# Tuning a nanobody against a galectin

The surface this nanobody covers has two parts: a polar, charged face of the target's β-sheet and its surrounding loops, and a neighboring hydrophobic patch from the N-terminal segment. The target is a galectin from Unidentata, possibly just one domain of the protein.

Target sequence: MDPVLGSALIDPWTRFHAKPMNGLVATDFVLMHGDTVQVKGRISPDAKDFVVHLGRDRDNLILHFNARFDYQTDENTILNTIVCNSLQDSVWGKEQRITDFPFEQGAKVQLSFIFLSAEIKVKLAEGHEFTFPNRLGLKTISYIKVEGDFRIRALKFL

Starting nanobody: QVQLQESGGGLVQAGGSLRLSCAASAAISSFNAMGWYRQAPGKERAAAAAANRDGNTFAADSVKGRFTISRDNAKNTVYLQMNSLKPEDTAVYYCAATRYHGEPVQYWGQGTQVTVSS

Folding the sequences together gives this model.
């Protein structure tokens, strides 16, 4: 039985007041439908994962974007995977996994998040993109967090 | 497959101290966040303290300044030092862990009882 934590439990990981050594939290902005935010930086040479959160606030995320690199565990090898989800009033939705993974540890990257009315279009690299539904029905995005094994260089609003 | 085992619970007088330990069956360096939840009688399970591999820590307002979390990768163990204990700290304490940033708890321990008498 795979226990999926339901709405009754408050997860402190999503409520961390992050002091990311190489990341950021920004709240003094507004994206409207049609606007883009770009995240530029470098993935750490020994990266295990990094995350980008977009939403209204830390409890209401239109997008949780988690890039996971190969971990070697005692039992299982964790393959390179992007895992996306939503968070609504601190309740996680259903995970969406993307196996197209154009990231390398140690490399520079530019991620583009295009906010549309029904979805976010995510551009990972030239020729590598996917969409994620706007499950919350947000009309604006005013919260971004970048965290994990990723050294951010620039955040651009277009 | 990951197992978390708590120890160090028990009965202690108010004002006393306890140190909880959580041993993991996998290297704790493979987890981003580890920490402690607690469930008092008749209450929902709530986060008490947590630490991630980036050096960030969290402590609930009710325990700030009294509880200290630490990770020891060499012993593959996470500790919760609980000082100045109060009767309201009486609860079952659960070790918890997750591998990735910004993720919910993936692994739970079985729990250890802490009882603080007045």
């Amino acid at each position: 039985m795979d226990p999926v934590l339901g709405s009754a439990l408050i997860d402190p990981w999503t409520r961390f007041h992050a002091k990311p050594m190489n990341g950021l939290v920004a709240t003094d902005f507004v994206l409207m439908h049609g606007d883009t935010v770009q995240v530029k930086g470098r993935i750490s040479p020994d990266a295990k994962d990094f995350v980008v959160h977009l939403g209204r606030d830390r409890d209401n995320l239109i997008l949780h974007f988690n890039a996971r690199f190969d971990y070697q565990t005692d039992e299982n090898t964790i393959l390179n995977t992007i895992v996306c989800n939503s968070l609504q009033d601190s309740v996680w939705g259903k995970e969406q996994r993307i196996t197209d993974f154009p990231f390398e540890q140690g490399a520079k990257v530019q991620l583009s998040f295009i906010f549309l009315s029904a979805e976010i279009k995510v551009k990972l690299a030239e020729g590598h993109e996917f969409t994620f539904p706007n499950r919350l029905g947000l009309k604006t995005i005013s919260y971004i967090k970048v965290e994990g094994d990723f050294r951010i260089r620039a955040l651009k609003f277009l | 497959q990951v197992q978390l085992q708590e120890s160090g619970g028990g009965l202690v007088q108010a004002g006393g101290s306890l140190r909880l330990s959580c041993a993991a069956s996998a290297a704790i360096s493979s987890f981003n966040a580890m920490g402690w939840y607690r469930q008092a009688p008749g209450k929902e399970r709530a986060a008490a303290a947590a630490a991630n591999r980036d050096g960030n820590t969290f402590a609930a307002d009710s325990v700030k300044g009294r509880f200290t979390i630490s990770r020891d990768n060499a012993k593959n163990t996470v500790y919760l030092q609980m000082n100045s204990l109060k009767p309201e700290d009486t609860a079952v304490y659960y070790c918890a862990a997750t591998r990735y940033h910004g993720e919910p708890v993936q692994y739970w321990g079985q729990g250890t009882q802490v009882t603080v008498s007045s």

Nobody has measured binding here, so every structure and effect comes from a prediction model. Numbering runs sequentially along each chain and follows no antibody scheme. All mutations are in the binder, and each trial is made from, and compared with, the best design so far, which I call the baseline.

## CDR2 and CDR3 around the polar face

Trial 1 models F58->Y with E103->K, and the pair appears to impair binding severely. In the baseline, the binder's F58 in CDR2 rests on target F16, while its E103 in CDR3 hydrogen-bonds to target H64 and forms a salt bridge with R68. The variant cannot be placed reliably, so there are no new contacts to read. Lysine would put a positive charge beside target R68, which makes it the likelier culprit, but neither mutation is tested alone.

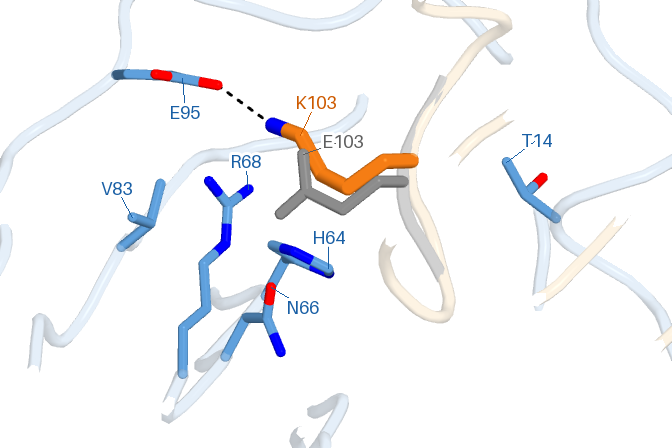
E103->K near target H64, R68 and E95, with the old side chain in gray, the new one in orange and target residues in blue. Dashes in these pictures mark polar contacts in a single prediction; the text counts only contacts that most of the models share.

Given R53->L and Y100->E in trial 2, the model expects much weaker binding. The binder's R53 in CDR2 forms salt bridges with target D49 and D149, and its Y100 in CDR3 lies against target D49, R68 and Y71. Again, no trustworthy complex emerges. Leucine cannot pair with an acid, and glutamate trades a broad ring for a negative charge near target D49, so either could be responsible.

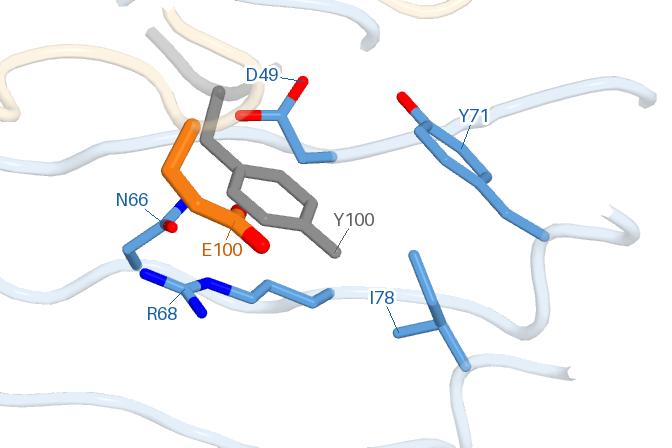
Y100->E near target D49, R68 and Y71, with the variant laid onto the earlier design's pose.

With D54->S in CDR2, trial 3 is predicted to engage the target less well than the baseline. The aspartate has no consistent target contact, and the serine only grazes target K19. The binder shifts, so that its Y37 leaves target P12 for D11 and W13, and its Q1 gains a backbone hydrogen bond to target D74. These contacts do not explain the decline.

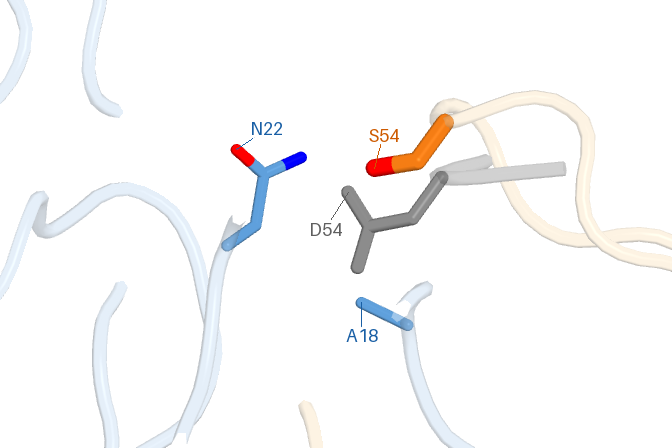
D54->S, with target A18 and N22.

In trial 4, H101->Y in CDR3 has essentially no predicted effect. Both rings sit against target D49, V51, E147 and G148, and both residues make a backbone hydrogen bond to D49. Tyrosine loses histidine's side-chain bond to that aspartate, while binder Y37 and A96 pick up target W13. Ring packing and the backbone bond may be what matters most here. The baseline keeps histidine.

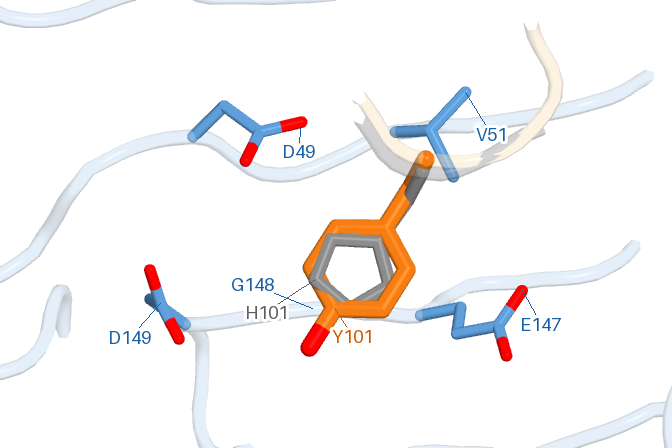
H101->Y among target D49, V51, E147 and G148.

Trial 5 combines R53->N with G102->S, which appears to leave binding about where it was. Asparagine gives up the arginine's salt bridges and finds no lasting partner. In CDR3, serine hydrogen-bonds to target K145 and E147, where glycine only skimmed the surface. The binder also shifts, with its Y37 moving as in trial 3. Gains may be offsetting losses, but the arginine is evidently dispensable in this combination. Neither mutation is kept.

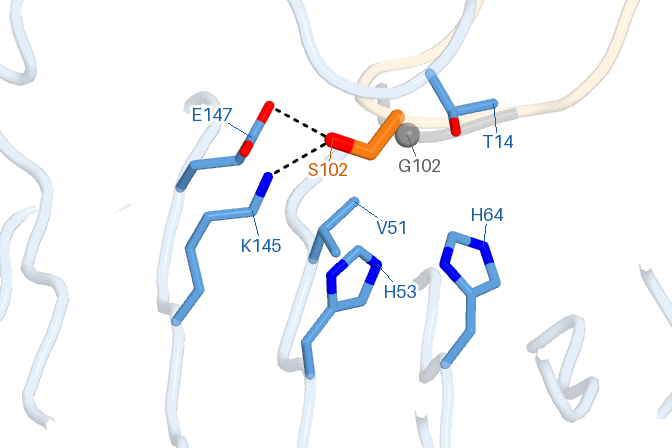
G102->S near target H53, K145 and E147.

Given Y100->W in trial 6, the model expects improved binding. Tryptophan keeps the tyrosine's contacts with target D49, R68 and Y71 and extends to I78. Elsewhere, binder A27 gains a backbone hydrogen bond to target D74, and binder R99 a salt bridge with target E75. The larger ring probably covers this site more fully, since it offers a flat face to arginine and tyrosine as well as reaching the isoleucine. This becomes the baseline.

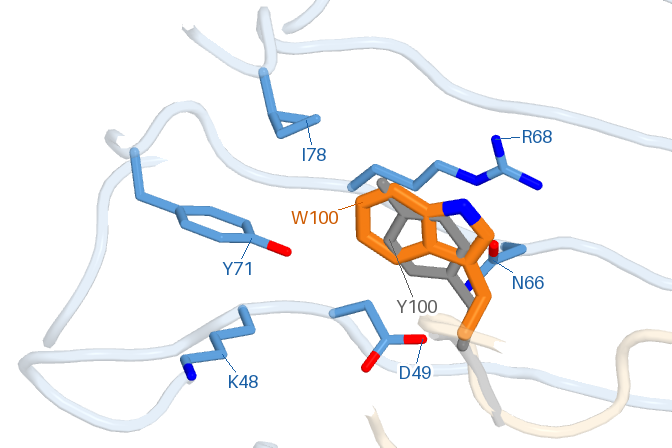
Y100->W beside target D49, R68, Y71 and I78.

## The hydrophobic patch at target P12, W13 and F16

With F58->G and V105->P in place, trial 7 is predicted to engage the target better than the baseline. The phenylalanine had covered target P12 and F16, whereas glycine only brushes W13, F16 and H17. In CDR3, proline meets target P12, where valine met W13.

The binder settles into a different position. Its A47 now reaches target F16, its N56 reaches W13 and its W108 reaches L9, while its A33 and A50 lose their packing with W13 and its R53 leaves K48. Removing a bulky ring may allow this new fit, or proline may shape the loop favorably. The credit cannot be divided, and both mutations carry forward.

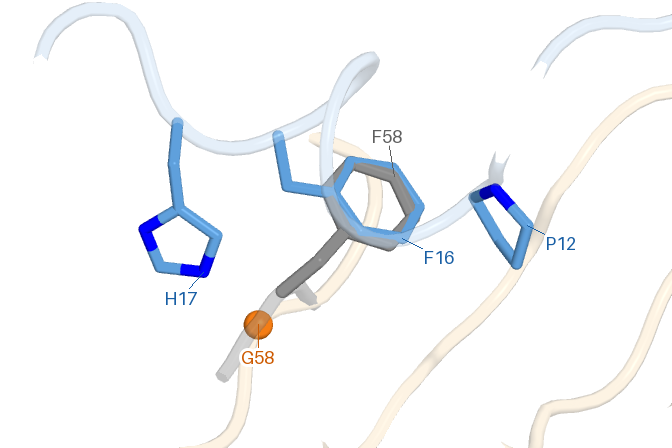
F58->G beside target P12, F16 and H17.

In trial 8, A50->V in CDR2 is predicted to be unfavorable. Alanine touches target P12 and F16, while valine touches W13 and F16. Binder R99 picks up a salt bridge with target E75, but binder P105 and W108 lose target P12 and L9, respectively. In this setting, the branched side chain may nudge the patch away from those partners. Alanine stays.

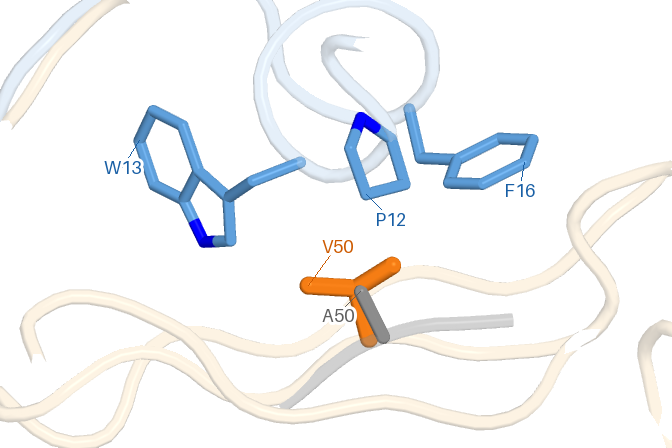
A50->V against target P12, W13 and F16.

## CDR3 beside target L9 and W92

Trial 9 models P104->F, which appears to weaken binding sharply. Proline sits against target L9 and W92. Phenylalanine keeps W92 but exchanges L9 for L5 and I10. Meanwhile, binder Y37 loses its hydrogen bond to the backbone of target I10, binder A50 loses F16, and binder W108 loses L9. The ring is hydrophobic enough for this spot, but its bulk seems to disturb the neighboring interface.

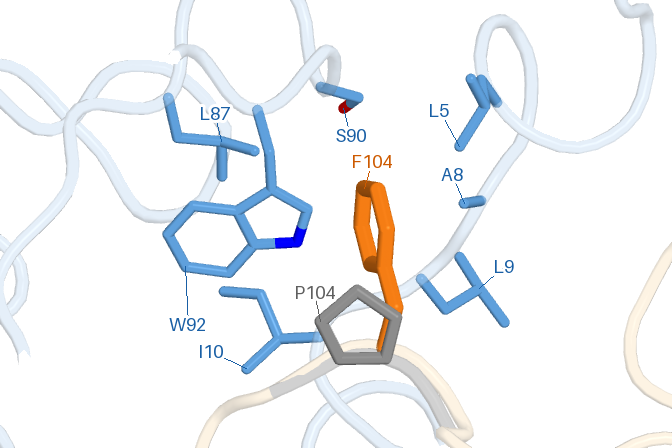
P104->F among target L5, L9, I10 and W92.

Given P104->T in trial 10, the model expects diminished binding, though the drop is smaller than with phenylalanine. Threonine retains target L9, adds I10 and hydrogen-bonds to W92, which proline simply lay against. The contacts alone suggest no problem. Since both replacements fare worse, proline's compact shape and constrained backbone may be what this position needs, and the baseline keeps it.

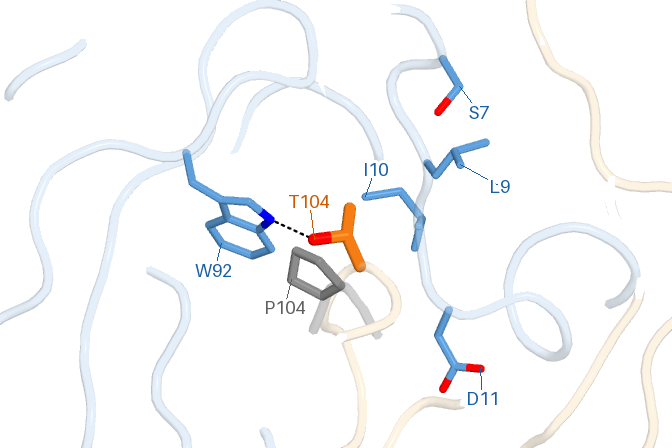
P104->T near target L9, I10 and W92.

## CDR1 and CDR2 around target W13

With A33->Y in CDR1, trial 11 is predicted to bind better than the baseline. Alanine hardly reaches target W13. Tyrosine lies against both P12 and W13 and hydrogen-bonds to target E147, linking the hydrophobic patch to the polar face. Binder P105 and W108 lose their contacts with target P12 and L9, but the ring and its hydroxyl apparently more than compensate. This is the new baseline.

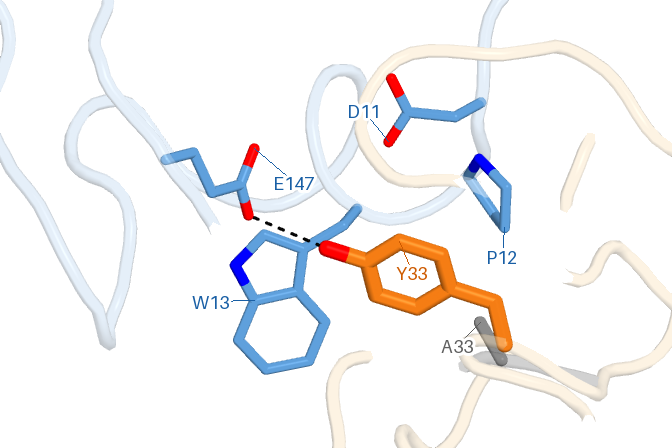
A33->Y with target P12, W13 and E147.

Trial 12 returns to A50->V, now alongside binder Y33, and the predicted effect is neutral. Valine keeps alanine's contacts with target P12 and F16 and adds W13, while binder A60 gains F16. The contacts that valine cost in trial 8 are already gone from this baseline, which may be why it carries no penalty now. It brings no clear benefit either, so alanine remains.

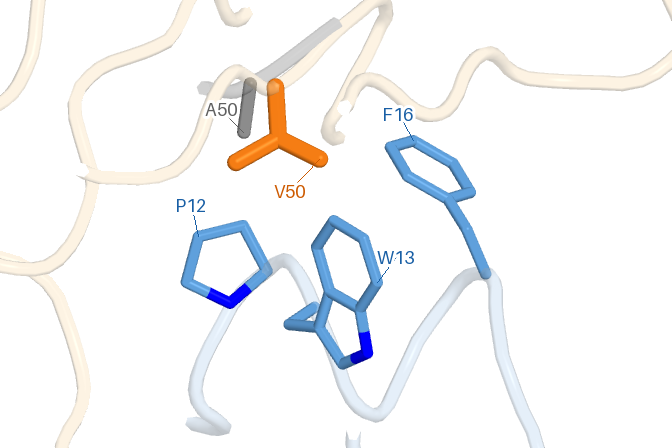
A50->V beside target P12, W13 and F16.

Trial 13 models N52->I in CDR2, and it appears to impair binding. Asparagine makes only glancing contact with target W13, and isoleucine has no regular partner. The neighbors rearrange: binder A48 and A51 take over target F16 from A47, binder A50 loses target P12, and binder R53 switches its salt bridge from target D149 to E147. The cost is probably indirect, perhaps through the shape of the loop.

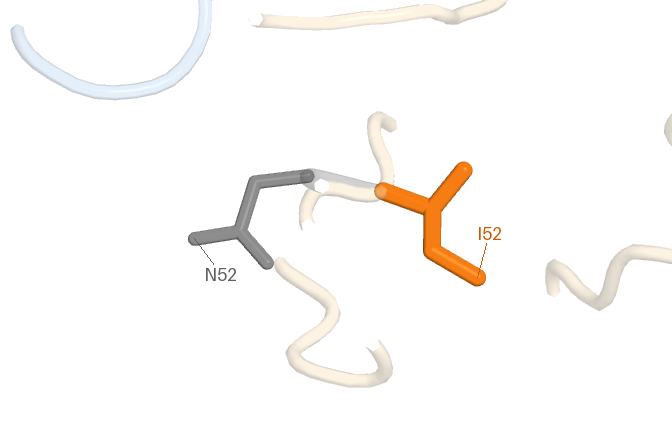
N52->I, with the old binder laid onto the new pose and no target residue close enough to be drawn.

Given N56->S in trial 14, the model expects binding to be about the same. This CDR2 asparagine touches target W13 and M21, and the shorter serine keeps only M21. The contact with W13 from this position seems to contribute little. The baseline is unchanged.

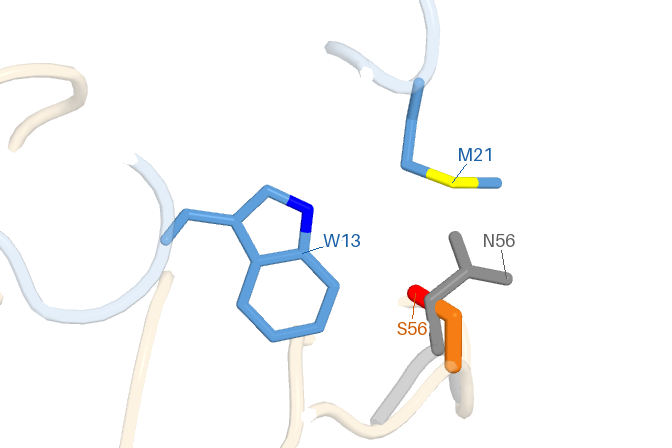
N56->S beside target W13 and M21.

## The loops around target D49 and Y71

With W100->N in place, trial 15 is predicted to bind far worse than the baseline. Asparagine still touches target D49 and R68, and even hydrogen-bonds to D49, but it loses the tryptophan's contacts with Y71 and I78. Together with trial 6, this suggests that the site rewards broad aromatic coverage, which a small polar side chain cannot replace.

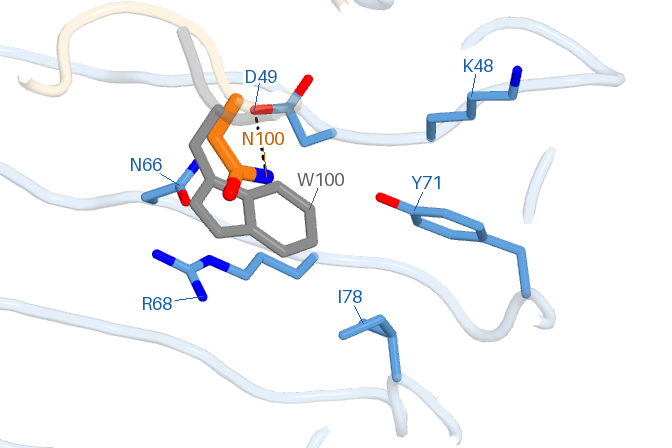
W100->N near target D49, R68, Y71 and I78.

In trial 16, A59->V with H101->D is predicted to be strongly unfavorable. The binder's A59 in CDR2 only just meets target F16, whereas its H101 is nestled against target D49, V51, E147 and G148. The model finds no dependable placement for the variant. Aspartate would remove the ring and put a negative charge between two target acids. That is a plausible cause and fits the tolerance for tyrosine in trial 4, although the valine cannot be ruled out.

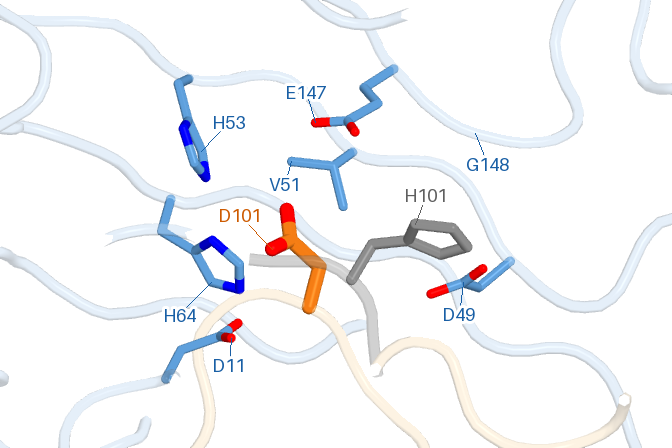
H101->D near target D49, V51 and E147.

Trial 17 models S30->N with N56->D, which appears to leave binding essentially unaffected. In CDR1, serine only skims target Y71, while asparagine hydrogen-bonds to target K48 and touches T73. Aspartate at binder position 56 keeps the contacts with target W13 and M21. The added contacts yield no net gain, and neither mutation is kept.

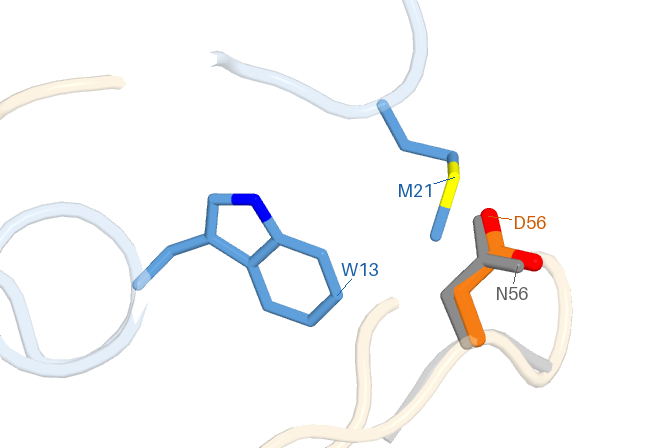
N56->D next to target W13 and M21.

## What this galectin wants from a binder

The best design is the one from trial 11, carrying A33->Y, F58->G, Y100->W and V105->P. It is predicted to bind far better than the starting nanobody, although the model is only moderately confident in its interface.

Final nanobody: QVQLQESGGGLVQAGGSLRLSCAASAAISSFNYMGWYRQAPGKERAAAAAANRDGNTGAADSVKGRFTISRDNAKNTVYLQMNSLKPEDTAVYYCAATRWHGEPPQYWGQGTQVTVSS

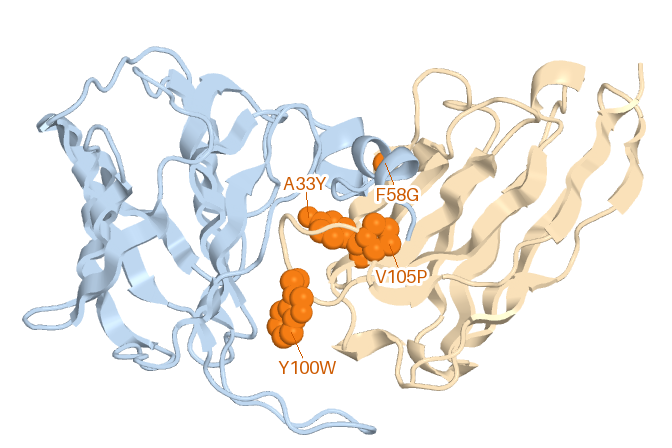
The final complex, with the target in pale blue, the binder in pale orange and side chains that differ from the start as orange spheres.

On the polar face, the predictions favor aromatic rings in CDR3. Binder position 100 does best with tryptophan, spanning target D49, R68, Y71 and I78. Position 101 accepts histidine or tyrosine, with a backbone hydrogen bond to target D49. Binder E103 is worth keeping for its pairing with target H64 and R68, though it is never changed alone.

Around the hydrophobic patch, the predictions favor tyrosine at binder position 33, covering target P12 and W13 while bonding to E147. They also favor a compact proline at 104 against target L9 and W92, and glycine at 58 combined with proline at 105. Alanine is sufficient at 50, and position 56 tolerates the small polar residues tried.

The predictions argue against a small polar residue at binder position 100, extra bulk at 104, and the D54->S and N52->I mutations, even though those last two sites have little direct contact. More tentatively, since the evidence comes from paired mutations, they also argue against acids near target D49 and E147 and a positive charge beside target R68.